# Shaping a nanobody against a DUF1801 protein from Rhodobacterales

A proline, its ring closed back onto the backbone, stands in a surface loop of this DUF1801 domain-containing protein from Rhodobacterales. Beside the loop runs an alanine-rich helix dotted with acidic residues, and together they form the site for a nanobody (VHH) binder.

Target sequence, possibly one domain of the protein: MGFVLDTRLGTFEDVAAKVPAHRPLLEAIRALVARHAPGAVESASAREGSVWWGMGGNKMKDGFAWAMPHKAHVNFGFMQGAHLPDPQGRLDGTGKSLRHVKLRTPAEVEDPALAALLDAAVAERRAAAEGAPGHDTKG

Starting nanobody: QVQLQESGGGLVEAGGSLRLSCLGSGLISSFFLVGWFRQAPGKEREFVASIFIKGGKTNYADSVKGRFTISRDNAKNTVYLQMSSLKPEDTAVYYCAGYRPGSQAVWGQGTQVTVSS

Predicted complex (target, then binder):
């Protein structure tokens, strides 16, 4: 079972074809996500050169993970990364919620710490989709 | 304002067993994941074990696999860490942490476990 594809802004192929040196790494990331979140919605932006996965097609509302190739590496990120357990300190970023890992080789995708982060990210967004986050209008 | 409180720590001989409890002031089912961490003097806090509230999938640090078991009792609103075959290296303050969607983790105050030879 693969992804539900949201092709409105582009496809995984549109992104991967533009960065042949990073294609094996992008494919490894995509495979990891497919194993841990079967049936997730996969979206891509040909213009931005990014791929993301979520409970639906809206990047920030529904998304649990994204991948973006750069010159020397691929960022593999989590939209709610600041709210996930990160016991090995793998996450970079200082924004309100977004965090990422810089990956350079397909072998790095096999790190069990990365799989654990992805599992937490999927669980976090699945829980959010099943109920409103605990927000309080008084506080 | 969910709070977590650990209990069950103490002094135990090497090879012995202890069960730690993590009790929430609010429903633990509001978390998507609960974890145990520990910190020995002069060391950084390290991961011990976790359990996903939905589905019950568990994860363990290599150093405790086969000796520690994390579990959950919904009726008692409690997450447990059963520790067996304890070693002096397990001596630490043990903390539980609860993770909610889109929110910072909630931490307990810790319970001391001391393993003597």
């Amino acid at each position: 079972m693969g992804f539900v594809l949201d092709t409105r802004l582009g496809t995984f192929e549109d992104v991967a074809a533009k960065v042949p040196a990073h294609r094996p790494l992008l494919e490894a990331i995509r495979a990891l996500v497919a194993r841990h979140a079967p049936g997730a919605v996969e979206s891509a932006s040909a213009r931005e050169g990014s791929v993301w996965w979520g409970m639906g097609g809206n990047k920030m509302k529904d998304g649990f993970a994204w991948a973006m190739p750069h010159k020397a590496h691929v960022n593999f990120g989590f939209m709610q990364g600041a709210h996930l357990p990160d016991p090995q300190g793998r996450l970079d970023g200082t924004g309100k919620s977004l965090r990422h890992v810089k990956l350079r080789t397909p072998a790095e995708v096999e790190d069990p710490a990365l799989a654990a982060l992805l599992d937490a990210a999927v669980a976090e967004r699945r829980a959010a989709a099943e109920g409103a986050p605990g927000h309080d209008t008084k506080g | 304002q969910v709070q977590l409180q650990e209990s069950g720590g103490g002094l135990v001989e090497a090879g012995g067993s202890l069960r730690l409890s993590c009790l929430g002031s609010g429903l633990i089912s509001s978390f998507f994941l609960v974890g145990w961490f520990r910190q020995a003097p002069g060391k950084e806090r390290e991961f011990v074990a976790s359990i996903f509230i939905k589905g019950g999938k568990t994860n363990y640090a290599d150093s405790v696999k086969g000796r520690f078991t994390i579990s959950r009792d919904n009726a008692k609103n409690t997450v447990y860490l059963q520790m067996s075959s304890l070693k002096p290296e397990d001596t630490a303050v043990y903390y539980c942490a609860g993770y909610r969607p889109g929110s910072q983790a909630v931490w307990g105050q810790g319970t001391q476990v001391t393993v003597s030879s």

Numbering is sequential along each chain, with no antibody scheme applied. All structures and outcomes here are computed, and none has been confirmed by experiment.

The binder's Phe32, Phe52, Pro101 and Gly102 meet the target helix, where Lys54 and Lys57 form salt bridges with Glu130 and Asp119, respectively. Its Leu33 and Tyr99 cover the loop proline, Pro85, and framework Phe47 rests on Pro87. Each candidate is compared with the reference, the best design so far, which at first is the starting nanobody.

## N59S

This candidate ranks far worse. Asn59, in the binder's CDR2, only grazes the target's Ala116, yet with serine the complex cannot be placed reliably. So light a contact does not explain so large a loss.

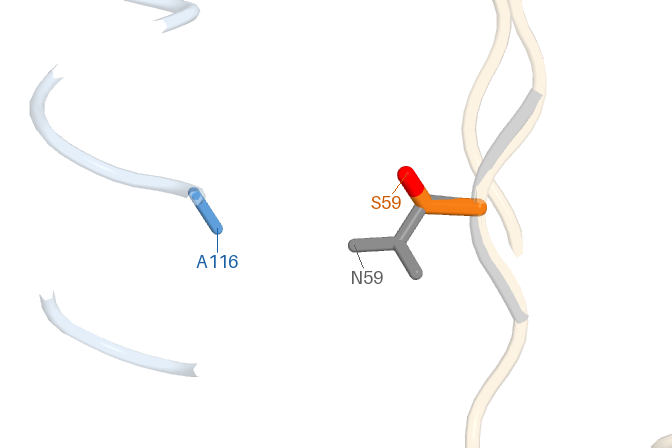
N59S laid onto the reference pose near Ala116, with the old side chain gray, the new one orange and target residues blue. In every panel, a dashed line is a polar contact in that particular model; a bond that most other predictions lack is treated as absent in the text.

## G102L

Computed binding goes down sharply. The backbone of Gly102 in CDR3 hydrogen-bonds to the target's Glu124, and the leucine version has no dependable docking. A side chain may crowd this close approach or disfavor a bend that glycine allows.

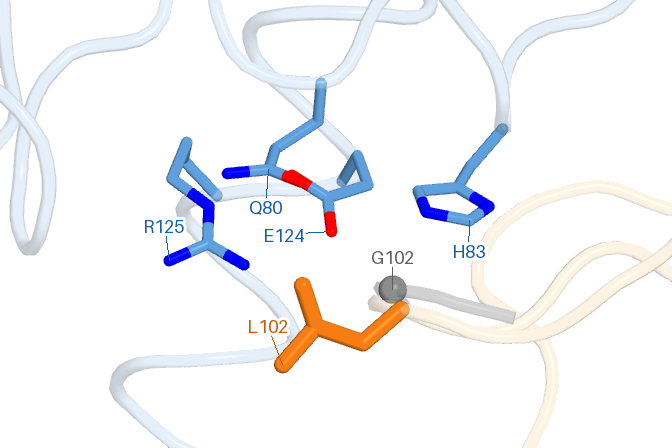
G102L with the target's Gln80, His83, Glu124 and Arg125.

## L33R

Predicted affinity decreases steeply. Leu33 in CDR1 lies against the target's Pro85, whereas arginine leaves the binding mode uncertain. A proline ring offers nothing to pair with a charge, which probably makes it a poor neighbor for arginine.

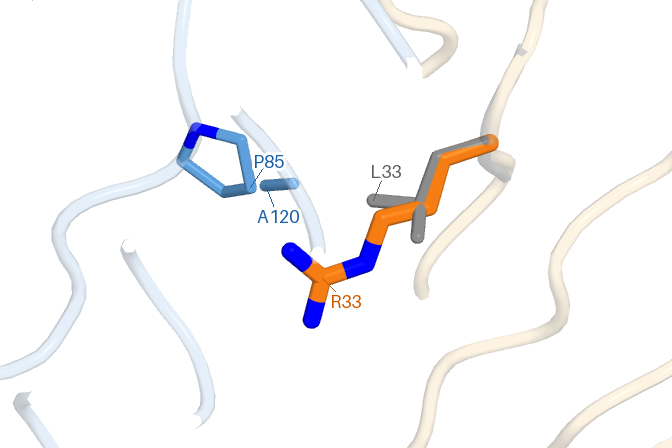
L33R laid onto the reference pose, with the target's Pro85 and Ala120.

## F52R

The modelled interaction gets much weaker. Phe52 in CDR2 covers the target's Asp119, Ala120 and Ala123, and no clear arrangement emerges with arginine. Although the aspartate could pair with a positive charge, the patch seems to favor a flat, nonpolar ring.

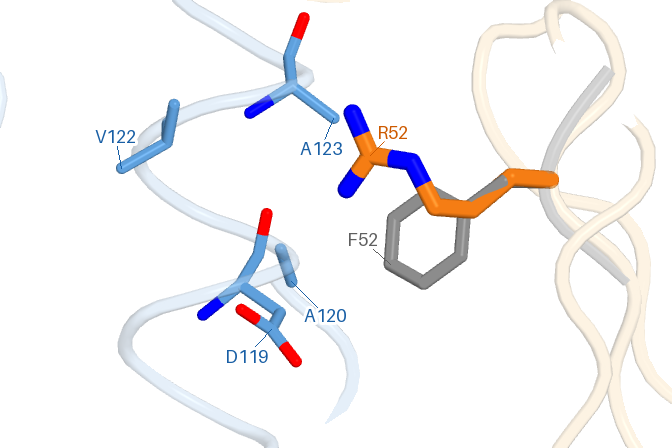
F52R laid onto the reference pose, with the target's Asp119, Ala120, Val122 and Ala123.

## F32M

Methionine ranks far worse. Phe32 in CDR1 spans Ala120, Ala123 and Glu124 on the target helix, and its replacement leaves the docking in doubt. Methionine is also hydrophobic, but its flexible chain probably cannot match the ring's fit over the small alanines.

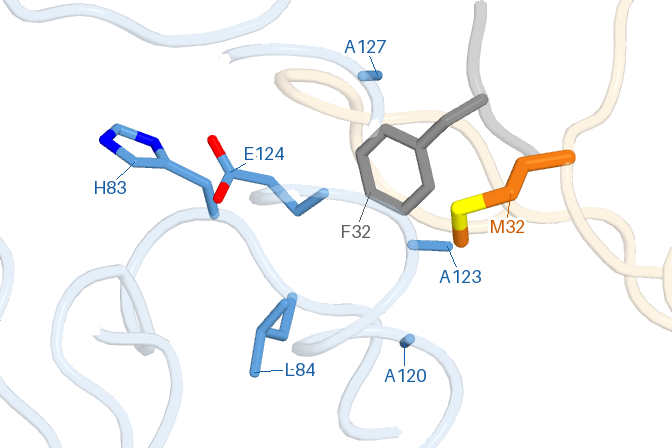
F32M with the target's His83, Leu84, Ala120, Ala123, Glu124 and Ala127.

## Y99L

Computed binding goes down by a wide margin. Tyr99 in CDR3 rests on the target's Leu84 and Pro85, while leucine yields no trustworthy complex. Aromatic rings stack well against proline, and a branched chain likely lacks the broad face needed.

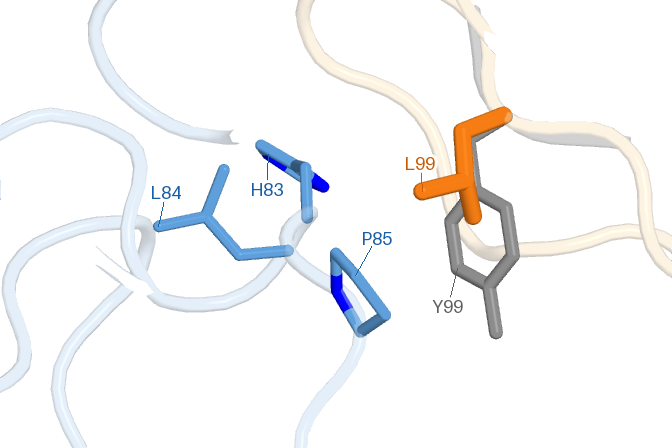
Y99L with the target's His83, Leu84 and Pro85.

## K54Q

Predicted affinity increases. Lys54 in CDR2 forms a salt bridge with the target's Glu130, while glutamine keeps no lasting contact. The contacts do not explain the gain, though an exposed salt bridge can be worth little when water competes for both charges. K54Q is carried forward as the new reference.

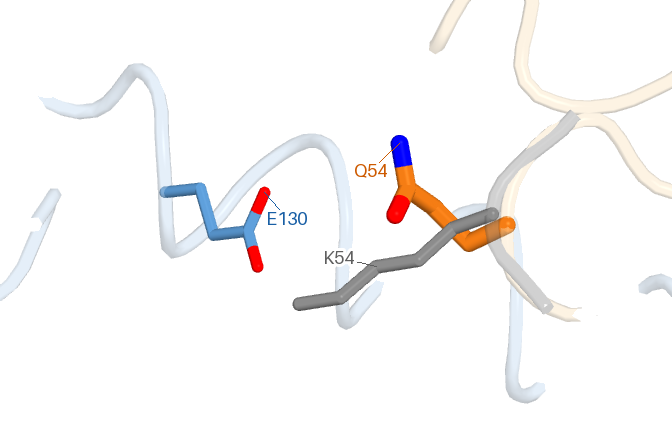
K54Q with the target's Glu130.

## Y99R

This candidate ranks far worse than the new reference. With arginine replacing the tyrosine over the target's Leu84 and Pro85, the nanobody's position becomes uncertain. Both a nonpolar chain and a charged one now fall short, which suggests that the aromatic ring matters.

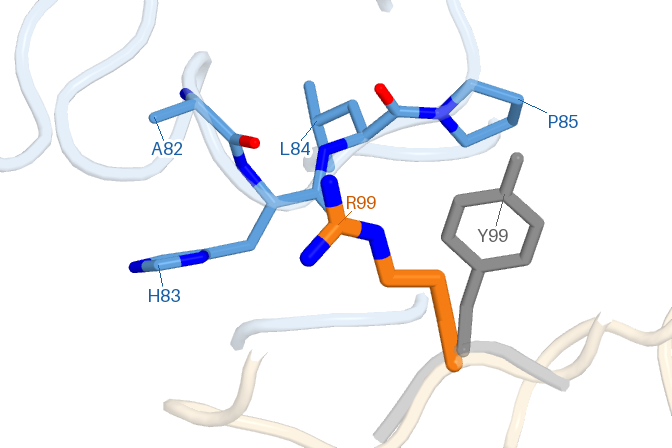
Y99R laid onto the reference pose, with the target's Ala82, His83, Leu84 and Pro85.

## N59L

The modelled interaction gets much stronger. In the current reference, Asn59 has no persistent target contact, whereas leucine brushes the target's Ala116. A nonpolar side chain plausibly suits the alanine's methyl group, although so slight a touch hardly accounts for the whole gain. The reference now carries K54Q + N59L.

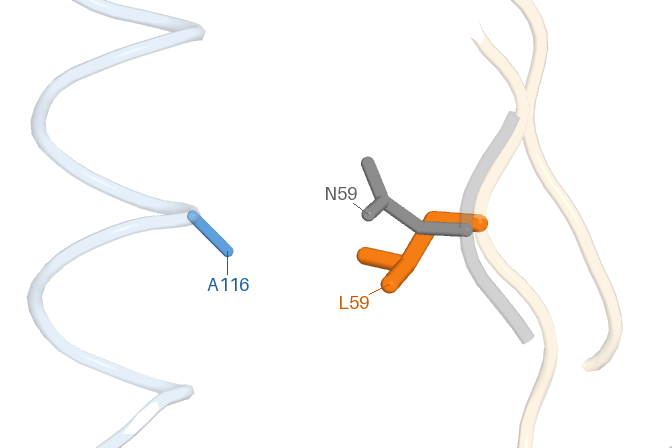
N59L with the target's Ala116.

## F52W

Computed binding goes down heavily. Tryptophan keeps the contacts that Phe52 makes with the target's Asp119 and Ala120 but loses Ala123. The larger ring apparently sits differently on the helix, so being aromatic is not enough here.

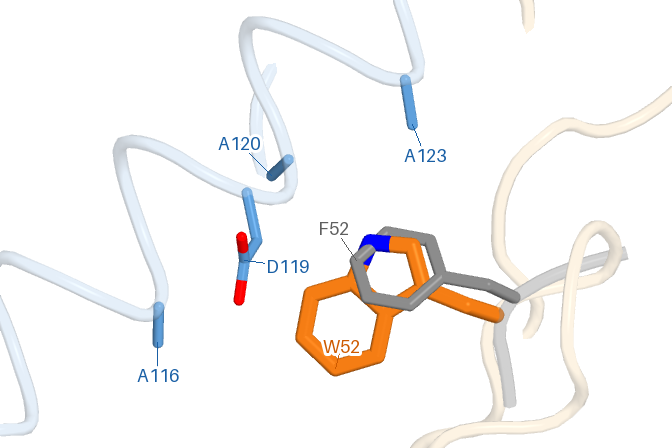
F52W with the target's Ala116, Asp119, Ala120 and Ala123.

## L33I

Isoleucine ranks far worse. Leu33's contact with the target's Pro85 gives way to an unresolved docking. The two side chains are isomers, but isoleucine branches nearer the backbone, so shape seems to matter as well as hydrophobicity.

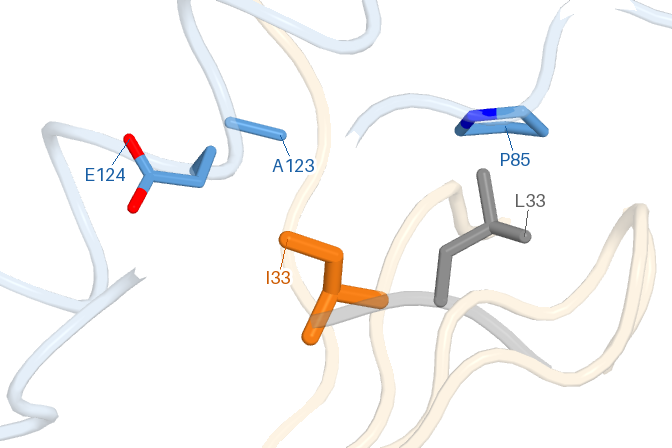
L33I with the target's Pro85, Ala123 and Glu124.

## F32W

Predicted affinity decreases greatly. Phe32 fits against the target's Ala120, Ala123 and Glu124, but tryptophan gives no reliable placement. Taken with methionine, this suggests a space that suits a ring, but one of limited size.

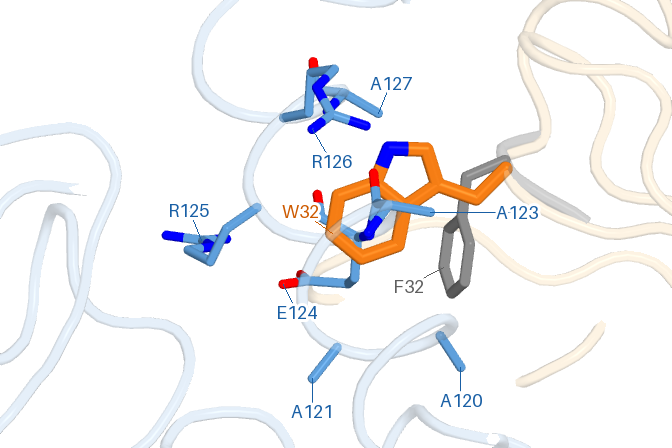
F32W laid onto the reference pose, with the target's Ala120, Ala121 and Ala123 through Ala127.

## S103R

The ranking stays about the same. Ser103 in CDR3 just skims the target's His83, and arginine does likewise. The long, charged side chain probably finds room in solvent without gaining a partner. The reference keeps serine.

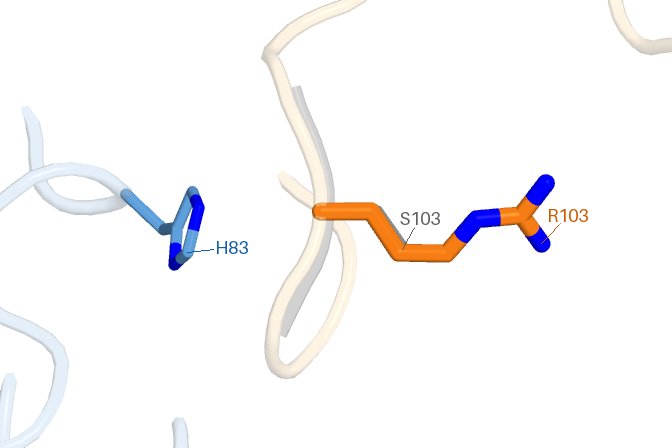
S103R with the target's His83.

## S103P

The modelled interaction gets far weaker. Serine's glancing contact with the target's His83 is replaced by an ill-defined complex. Since arginine is tolerated, the backbone is the likelier cause: proline restricts it right beside the binder's hydrogen-bonding Gly102.

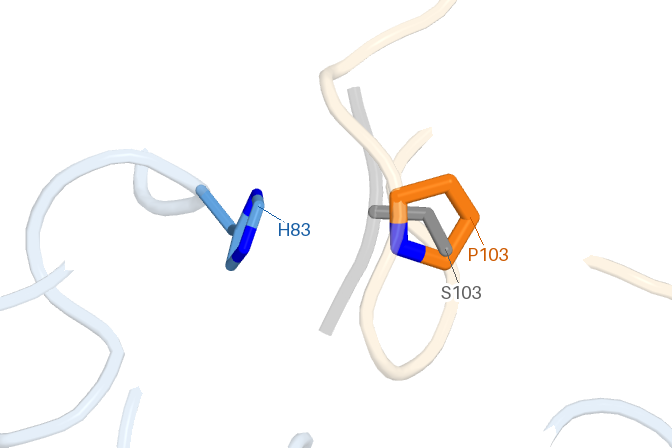
S103P with the target's His83.

## L33F

Computed binding goes down steeply. Where Leu33 nestles against the target's Pro85, phenylalanine produces no convincing arrangement. The ring may be too bulky, and with charged, differently branched and aromatic replacements all losing, the fit appears specific to leucine.

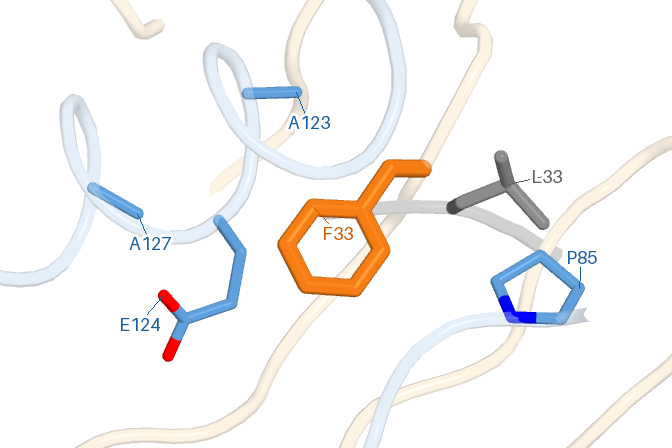
L33F with the target's Pro85, Ala123, Glu124 and Ala127.

## L59F

This candidate ranks far worse. Phenylalanine touches the target's Ala116 as lightly as Leu59 does, but the nanobody shifts on the target, perhaps to accommodate the ring. Set beside serine and asparagine, the result points to a preference for a medium-sized nonpolar side chain.

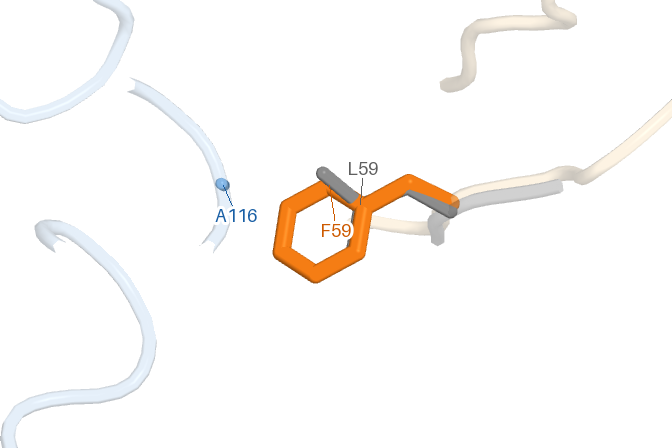
L59F with the target's Ala116.

## F32P

Predicted affinity decreases sharply. Proline removes the aromatic ring from the target's Ala120, Ala123 and Glu124, and the docking becomes unreliable. It probably falls short of the helix and may also distort CDR1.

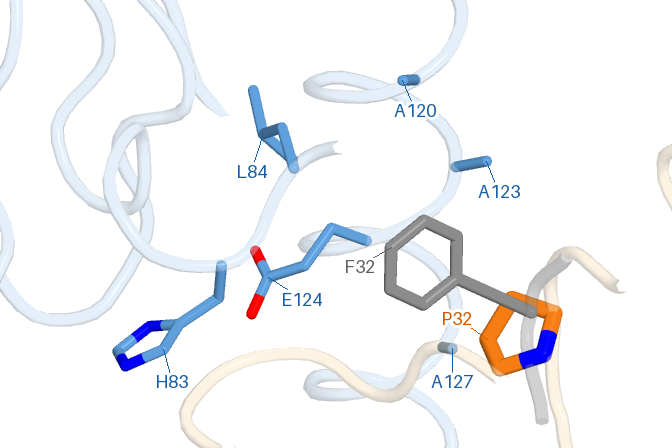
F32P laid onto the reference pose, with the target's His83, Leu84, Ala120, Ala123, Glu124 and Ala127.

## Y99F

Computed binding is essentially unchanged. Phenylalanine lies on the target's Leu84 and Pro85 just as tyrosine does. The hydroxyl therefore looks dispensable, while the ring, absent in leucine and arginine, seems to do the work. The reference keeps tyrosine.

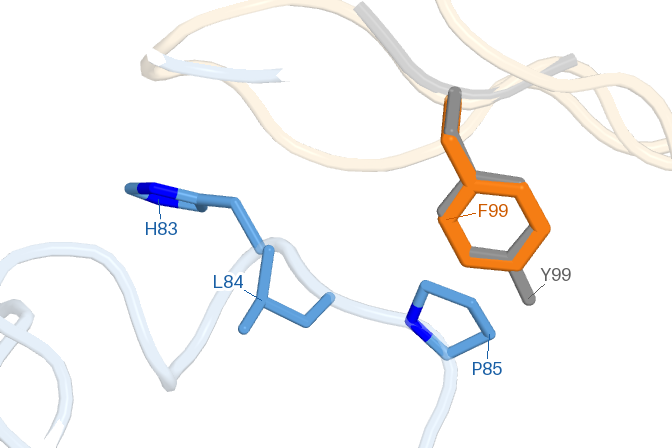
Y99F with the target's His83, Leu84 and Pro85.

## The resulting design

The best design overall is K54Q + N59L, which ranks far better than the start and has a confidently predicted interface.

Final nanobody: QVQLQESGGGLVEAGGSLRLSCLGSGLISSFFLVGWFRQAPGKEREFVASIFIQGGKTLYADSVKGRFTISRDNAKNTVYLQMSSLKPEDTAVYYCAGYRPGSQAVWGQGTQVTVSS

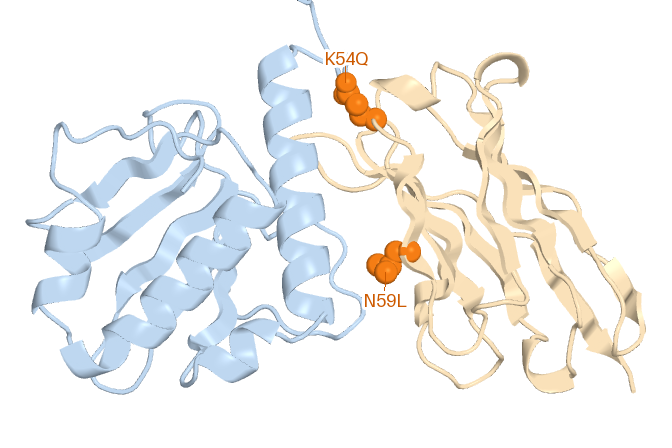
The whole final complex, with the target pale blue, the binder pale orange and the side chains changed by K54Q + N59L as orange spheres.

## What this target wants from a binder

The predictions favor closely fitted nonpolar side chains over both helix and loop. On the helix, that means phenylalanine at binder positions 32 and 52, covering the target's Ala120 and Ala123. At the loop's Pro85, it means leucine at binder position 33 and an aromatic ring, tyrosine or phenylalanine, at 99. Glycine is favored at binder position 102, where the backbone hydrogen-bonds to the target's Glu124.

The binder's Phe47 on Pro87, Pro101 on Ala127 and Ala128, and Lys57 paired with Asp119 complete the modelled interface, though no candidate tests them. At its edges, the predictions prefer leucine at binder position 59 and glutamine over lysine at 54, even at the cost of a salt bridge. Position 103 accepts serine or arginine.

The predictions disfavor arginine at binder positions 33, 52 and 99, larger side chains at 32, 33, 52, 59 and 102, serine at 59, and proline at 32 or 103. Even the conservative F32M and L33I rank far worse, so hydrophobicity appears to pay here only when the shape matches.